# Tuning a nanobody against a Rhodobacterales DNA-binding protein

The surface this nanobody covers is mostly helical, with aromatic and aliphatic side chains lying among charged ones. It belongs to a DNA-binding protein from Rhodobacterales, possibly to a single domain of it. Nothing here is measured: the structures and outcomes all come from a structure prediction model.

Target sequence: MTAAATNLYLSVDQVALRYNVSKDSIWRWKRKGDFPAPVKLGGTTTRWRLADIEQWEVELACGFVASLSFEPDALMGR

Starting nanobody: QVQLQESGGGLVQAGGSLRLSCAASGTDSIIDIMGWYRQAPGKERELVAGINILGITDYADSVKGRFTISRDNAKNTVYLQMNSLKPEDTAVYYCAVDLYHGSGYGRSADYWGQGTQVTVSS

In silico complex, binder last:
């Protein structure tokens, strides 16, 4: 098996710690559909692929920069 | 609906400091960007500072080195530490938040606070 970063999985506890939020916040984000979707390992264990988390973070960083480029109000992403 | 509770404004002498706080509540959505805008009489509202959920920050040139934005994701609260205040910093300061919308970015925040007055006397 290739030991690529895309095979690393985070628990809800690890995701919550990553963003300094409660586990309940992570479940609410997932339920709303705006946060990367988790996978089930072994059919029962919910985890997030680190690669999906990192891609989402790249999108956030790029969106923040783009929001600030041209407009006084663009910081807020609209 | 997102509720924003601002605090920390007031009157201060030039060279002084103030710390603004803004707590957001009332949403299950990701609060992506939090920030501060200000508006002086007769002027357009301008960005002061912003911070995203990852902690990436940006500042207006006029406040760099004097103001520091930070956030506490556990409390959904953004702070603005304002040091070395000048009379030209006098304005109504507005907390603003933007929820995560995937790829959609625009010119205005999703939600705005009522504003808090900051007055810097000489």

Numbering runs sequentially along each chain, without an antibody scheme. Every change is in the nanobody, and each round builds on the current lead, which begins as the starting design.

## The CDR loops and the target's helices

Round 1 makes Ile33Val and Ser108Ala. Ile33, in CDR1, rests on the target's Phe64 and Leu75, while Ser108, in CDR3, only brushes its Asp73 and Met76. Compared with the current lead, the variant is predicted to bind about equally well, and it is not kept. The shorter valine holds the target's Phe64 but loses Leu75, and Ala108 has no lasting contact. The pose shifts, and the nanobody's Ser29 loses its hydrogen bond to the target's Lys32, suggesting that these lost contacts are dispensable.

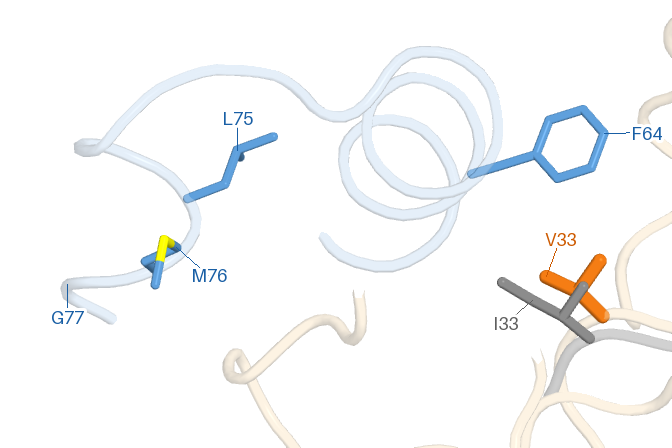
Ile33Val with the old side chain in gray, the new one in orange, and the target's Phe64, Leu75, Met76 and Gly77 in blue. Here and below, any dashes link polar atoms that lie close in one sampled model; the description keeps to bonds found in a majority of the models.

Round 2 tries Val97Leu at a CDR3 position with no regular target contact. With this change, the model suggests, the nanobody may well bind just as before, so Val97 stays. Leucine makes no lasting contact either, which probably explains why the extra carbon adds nothing.

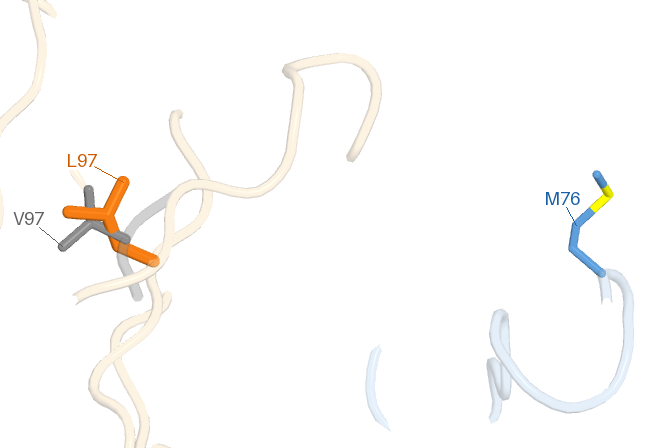
Val97Leu, shown with the target's Met76.

Round 3 pairs Ile30Leu with Leu54Trp. Ile30, in CDR1, lies against the target's Trp29, Asp34 and Trp56, and Leu54, in CDR2, against its Tyr19, Glu57 and Leu60. What the pair does to predicted binding is weaken it sharply, and it is dropped. The model cannot place the nanobody reliably. Tryptophan's bulky double ring may not fit where leucine does, but this round cannot separate the changes.

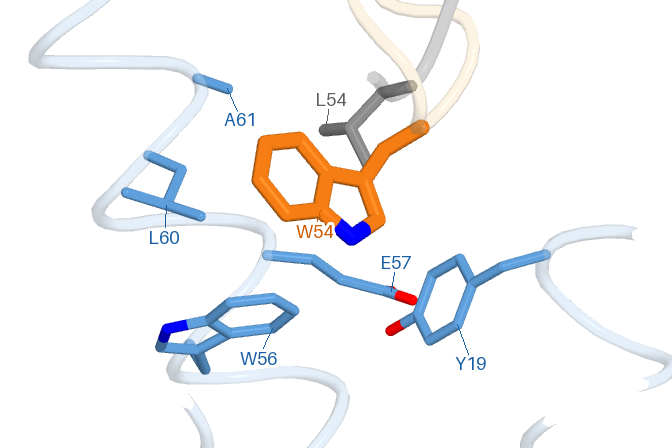
Leu54Trp beside the target's Tyr19, Trp56, Glu57, Leu60 and Ala61.

Round 4 makes Gly106His in CDR3, where the glycine only grazes the target's Ala74. Set against the current lead, this variant is predicted to bind better, and it takes over. His106 has no persistent target contact in this model, so contacts don't explain the gain. Replacing a flexible glycine might restrict the loop to a more useful shape.

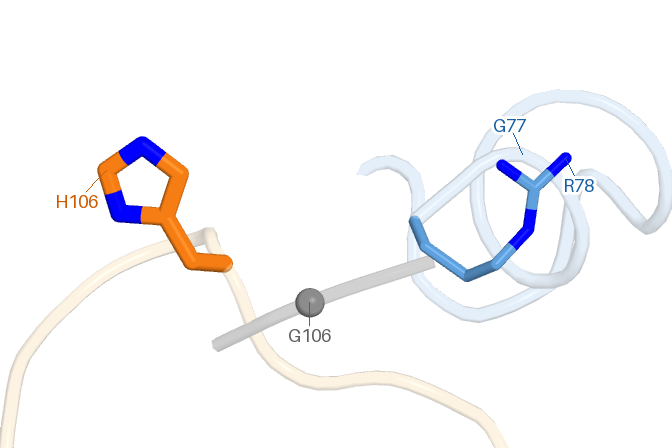
Gly106His, shown with the target's Gly77 and Arg78.

## Around the target's Trp56 and Phe64

Round 5 combines Leu54Tyr and Tyr100Phe. Leu54 contacts the target's Tyr19, Glu57 and Leu60. Tyr100, in CDR3, sits against the target's Asp34, Trp56 and Leu60 and hydrogen bonds to that tryptophan. With both changes, the nanobody is expected to bind far less avidly, and neither is kept. No trustworthy pose emerges. Phenylalanine lacks the hydroxyl that probably makes the hydrogen bond, though the larger residue at 54 could also contribute.

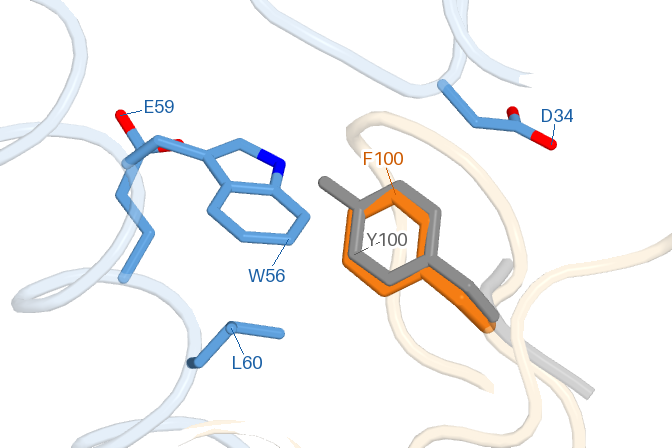
Tyr100Phe among the target's Asp34, Trp56, Glu59 and Leu60.

Round 6 tries Ile56Trp and Tyr100His. Ile56, in CDR2, leans on the target's Ala61 and Phe64, and Tyr100 has the contacts just described. The computed effect is to weaken binding, so the current lead stands. The new tryptophan touches the same partners as isoleucine. His100 keeps the hydrogen bond to the target's Trp56 and the contacts with Trp56 and Leu60, but loses Asp34. Histidine may be too short to span the site, or tryptophan too bulky for its own.

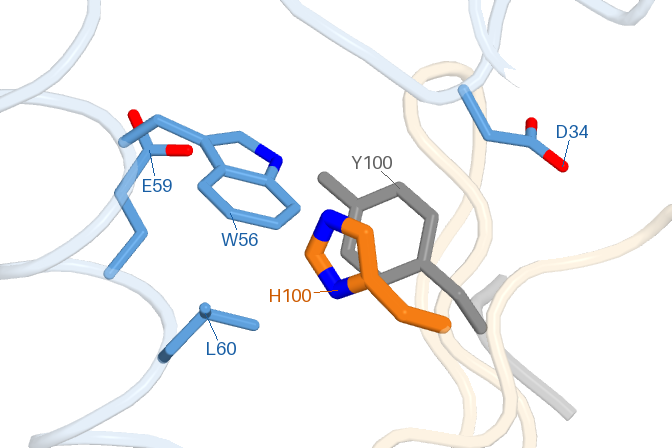
Tyr100His among the target's Asp34, Trp56, Glu59 and Leu60.

Round 7 makes Ile30Glu and Asp32Thr in CDR1. In the current lead, Ile30 nestles among the target's Trp29, Asp34, Phe35 and Trp56, while Asp32 just reaches its Leu60. In the comparison, predicted binding comes out far worse, and the variant is discarded. Its position on the target is uncertain. A carboxylate among aromatic rings and next to an aspartate is a plausible cause, although Asp32Thr may share the blame.

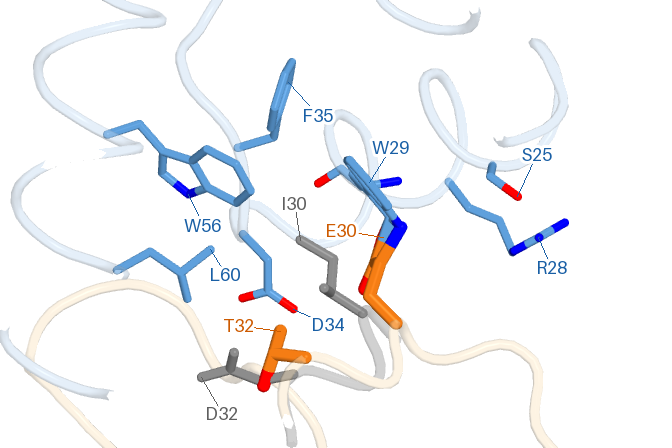
Ile30Glu and Asp32Thr, with the target's Trp29, Asp34, Phe35, Trp56 and Leu60 among the residues drawn.

Round 8 pairs Asn52Met with Tyr105Asn. Asn52, in CDR2, touches the target's Phe64, and Tyr105, in CDR3, its Ala66. By this prediction, the nanobody may well bind much less avidly, so both changes are left behind. Met52 reaches the target's Leu60 and Ala61 as well as Phe64, but Asn105 holds no contact and the nanobody's Asp58 comes off Phe64. Losing the tyrosine ring may cost more than methionine adds, or methionine may crowd its neighbors.

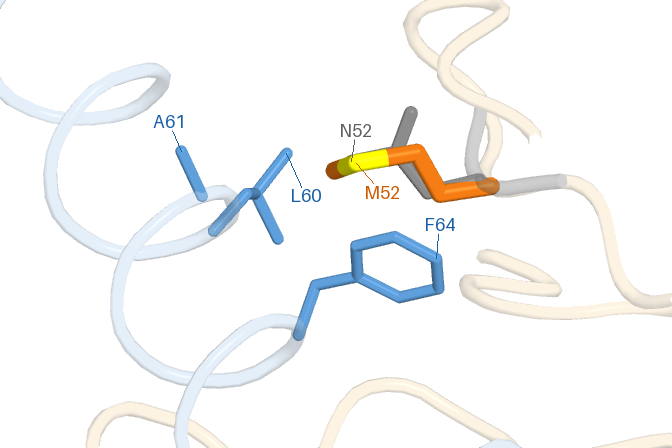
Asn52Met beside the target's Leu60, Ala61 and Phe64.

Round 9 makes Ile30Leu and Ile56Leu. Ile30 starts against the target's Trp29, Asp34, Phe35 and Trp56, and Ile56 against its Ala61 and Phe64. What these changes do to modelled binding is strengthen it, and both enter the current lead. The pose shifts. Leu30 gives up the target's Phe35, keeps the others and gains a backbone hydrogen bond to Asp34, while Leu56 retains isoleucine's partners. Moving the branch point may improve the fit while preserving hydrophobicity, though neither change can be credited alone. The result also makes Leu54Trp the likelier problem in round 3.

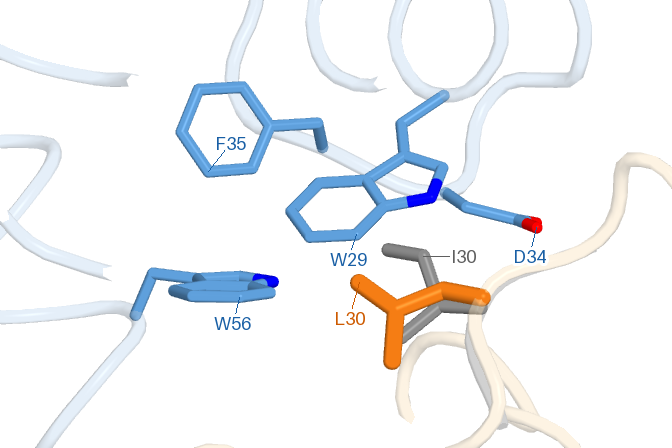
Ile30Leu among the target's Trp29, Asp34, Phe35 and Trp56.

Round 10 tries Asp58Glu and Ser108Glu. Asp58, in CDR2, contacts the target's Phe64 and Leu68, and Ser108 skims its Met76. Weighed against the current lead, the variant is predicted to be roughly equivalent and is not adopted. Glu58 keeps the same partners, and Glu108 only grazes the target's Arg78. Neither forms a salt bridge, which may be why little changes.

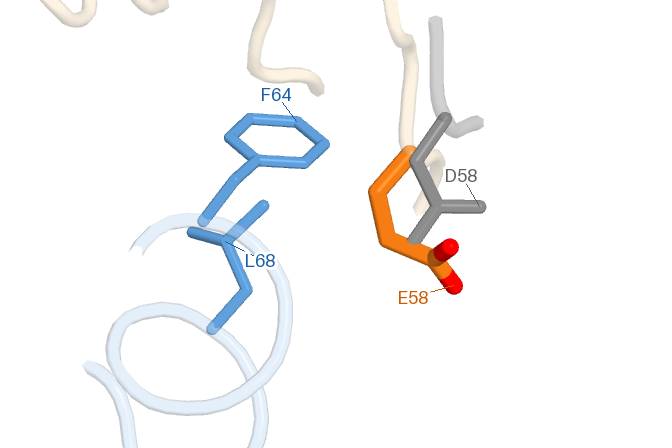
Asp58Glu beside the target's Phe64 and Leu68.

## Beside the target's Leu60

Round 11 makes Asp32Phe and Leu54Phe. Asp32 lightly touches the target's Leu60, which Leu54 contacts along with Tyr19 and Glu57. With this pair, the nanobody is expected to bind far less avidly, and the current lead stays. The model finds no dependable placement. Two new rings near the same leucine might crowd each other, or Asp32 may be needed to shape CDR1.

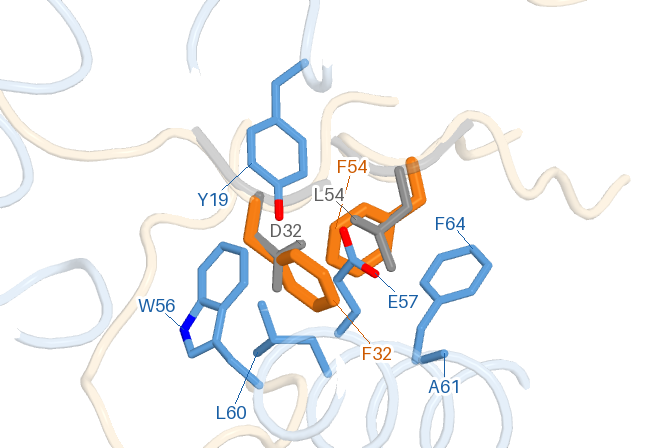
Leu54Phe and Asp32Phe, with the target's Tyr19, Trp56, Glu57, Leu60, Ala61 and Phe64.

Round 12 tests Leu54Tyr alone, again replacing the leucine that meets the target's Tyr19, Glu57 and Leu60. The predicted effect is to leave binding about as it is, so Leu54 remains. Tyrosine keeps those partners and hydrogen bonds to the backbone of the target's Glu57. However, the nanobody's Leu30 loses both its packing and its hydrogen bond with the target's Asp34, and the nanobody's Asp28 trades its salt bridge with the target's Arg28 for a backbone hydrogen bond. Gains and losses may cancel. Since a ring can fit here, suspicion moves toward Tyr100Phe in round 5 and Asp32Phe in round 11, though combined effects remain possible.

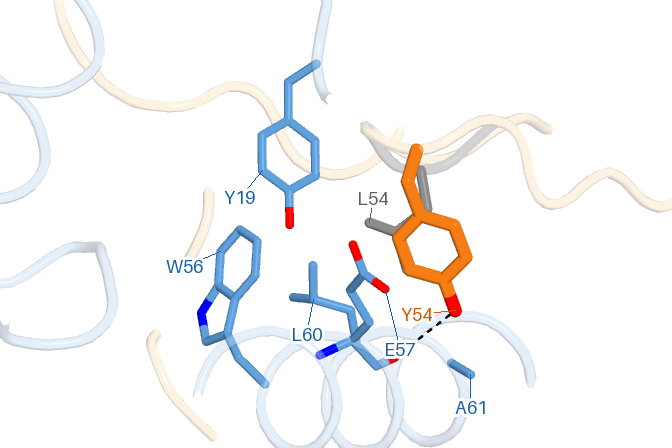
Leu54Tyr beside the target's Tyr19, Trp56, Glu57, Leu60 and Ala61.

## The edges of the interface

Round 13 combines Ser108Glu and Ala109Pro in CDR3. Ser108 brushes the target's Met76, and Ala109 has no regular partner. Next to the current lead, this variant is predicted to bind better, and both changes carry forward. Neither new residue holds a target contact, so any explanation is indirect. Proline restricts the backbone and may stiffen the loop. Ser108Glu's presence in the neutral round 10 fits that idea, but Ala109Pro is not tested alone.

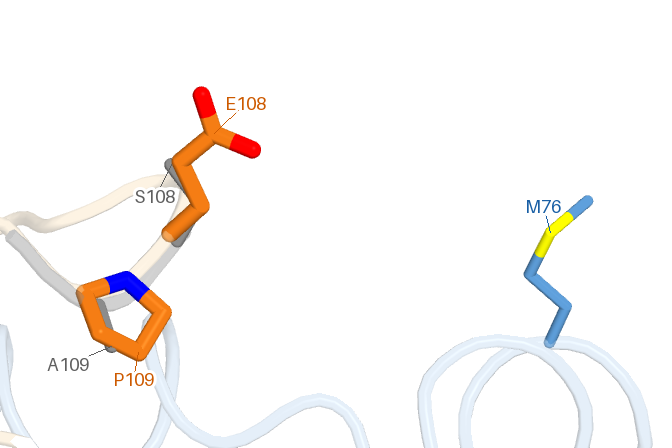
Ser108Glu and Ala109Pro, shown with the target's Met76.

Round 14 makes Asp32Met and Tyr59Leu. Asp32 makes glancing contact with the target's Leu60, while Tyr59, in CDR2, has no steady partner. With these changes, the model suggests, the nanobody may well bind less avidly, and they are dropped. Met32 now settles against the target's Leu60, and Leu59 has no lasting contact. The nanobody's His106, which in the current lead touches the target's Ser67 and makes a backbone hydrogen bond to it, loses both interactions. Either change could be disturbing how the loops sit.

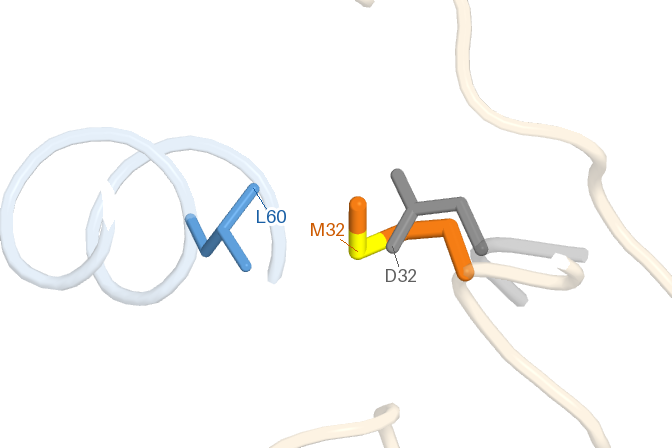
Asp32Met beside the target's Leu60.

Round 15 tries Thr57Trp and Gly104His. Thr57, in CDR2, is at the fringe of the target's Phe64, and Gly104, in CDR3, makes a backbone hydrogen bond to its Ser67. What the pair does to computed binding is leave it roughly unchanged, so it is not kept. Trp57 still only skims the target's Phe64, His104 loses the hydrogen bond, and His106 stops packing against the target's Ser67. This edge seems fairly forgiving.

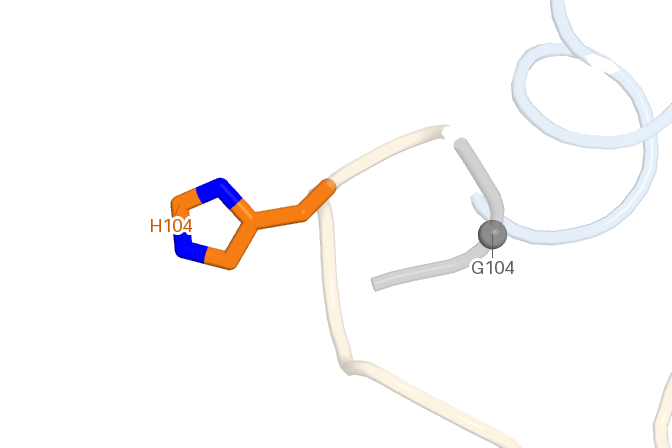
Gly104His, with the old nanobody laid onto the new pose and no target residue close enough to draw.

Round 16 pairs Ile51Leu with Tyr59Arg in CDR2. Ile51 only grazes the target's Phe64, and Tyr59 has no regular contact. Compared with the current lead, predicted binding is worse, and the variant is set aside. Leu51 and Arg59 engage the target no more than their predecessors. Elsewhere, the nanobody's Asp28 gains the target's Lys32 and its Ile33 gains the target's Leu68, so contacts don't explain the decline. Ile51 or Tyr59 may support the loop from within.

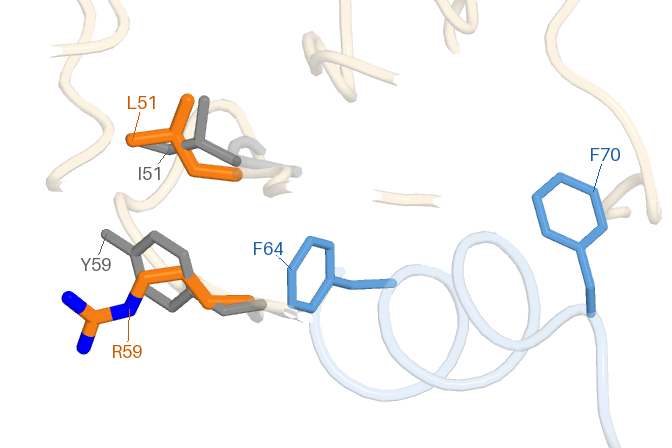
Ile51Leu and Tyr59Arg, shown with the target's Phe64 and Phe70.

## What this target wants from a binder

The best design is the current lead from round 13, carrying Ile30Leu, Ile56Leu, Gly106His, Ser108Glu and Ala109Pro. It is predicted to bind far better than the starting nanobody, with a confidently modelled interface.

Final nanobody: QVQLQESGGGLVQAGGSLRLSCAASGTDSLIDIMGWYRQAPGKERELVAGINILGLTDYADSVKGRFTISRDNAKNTVYLQMNSLKPEDTAVYYCAVDLYHGSGYHREPDYWGQGTQVTVSS

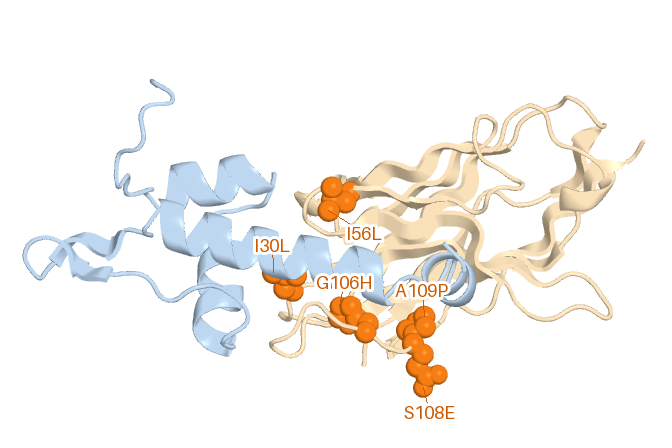
The whole final complex, with the target in pale blue, the nanobody in pale orange and the side chains that differ from the start as orange spheres.

The predictions favor medium-sized aliphatic side chains on the target's hydrophobic surface: Leu30 against its Trp29 and Trp56, Leu54 against its Tyr19 and Leu60, and Leu56 against its Ala61 and Phe64. Tyrosine is tolerated at 54, without a gain. At 100 they favor tyrosine, which combines a ring, a hydrogen bond to the target's Trp56 and enough reach for its Asp34.

Around this core, the nanobody's Ile33, Asn52 and Asp58 touch the target's Phe64, and its Tyr105 covers the target's Cys62, Gly63 and Ala66. The nanobody's Asp28 forms a salt bridge with the target's Arg28, and its framework residues Asn73 and Ala74 hydrogen bond to the backbone of the target's Tyr19 and Asn20. In CDR3, the predictions favor His106 and the Glu108 and Pro109 pair, possibly for loop shape.

They argue against a negative charge at 30, tryptophan at 54 or 56, methionine at 52, and replacing Asp32, Tyr59, Tyr100 or Tyr105. Each warning comes from paired changes, so the individual blame is uncertain. Overall, the predictions favor modest adjustments to hydrophobic fit and to CDR3 over larger side chains that simply add contacts.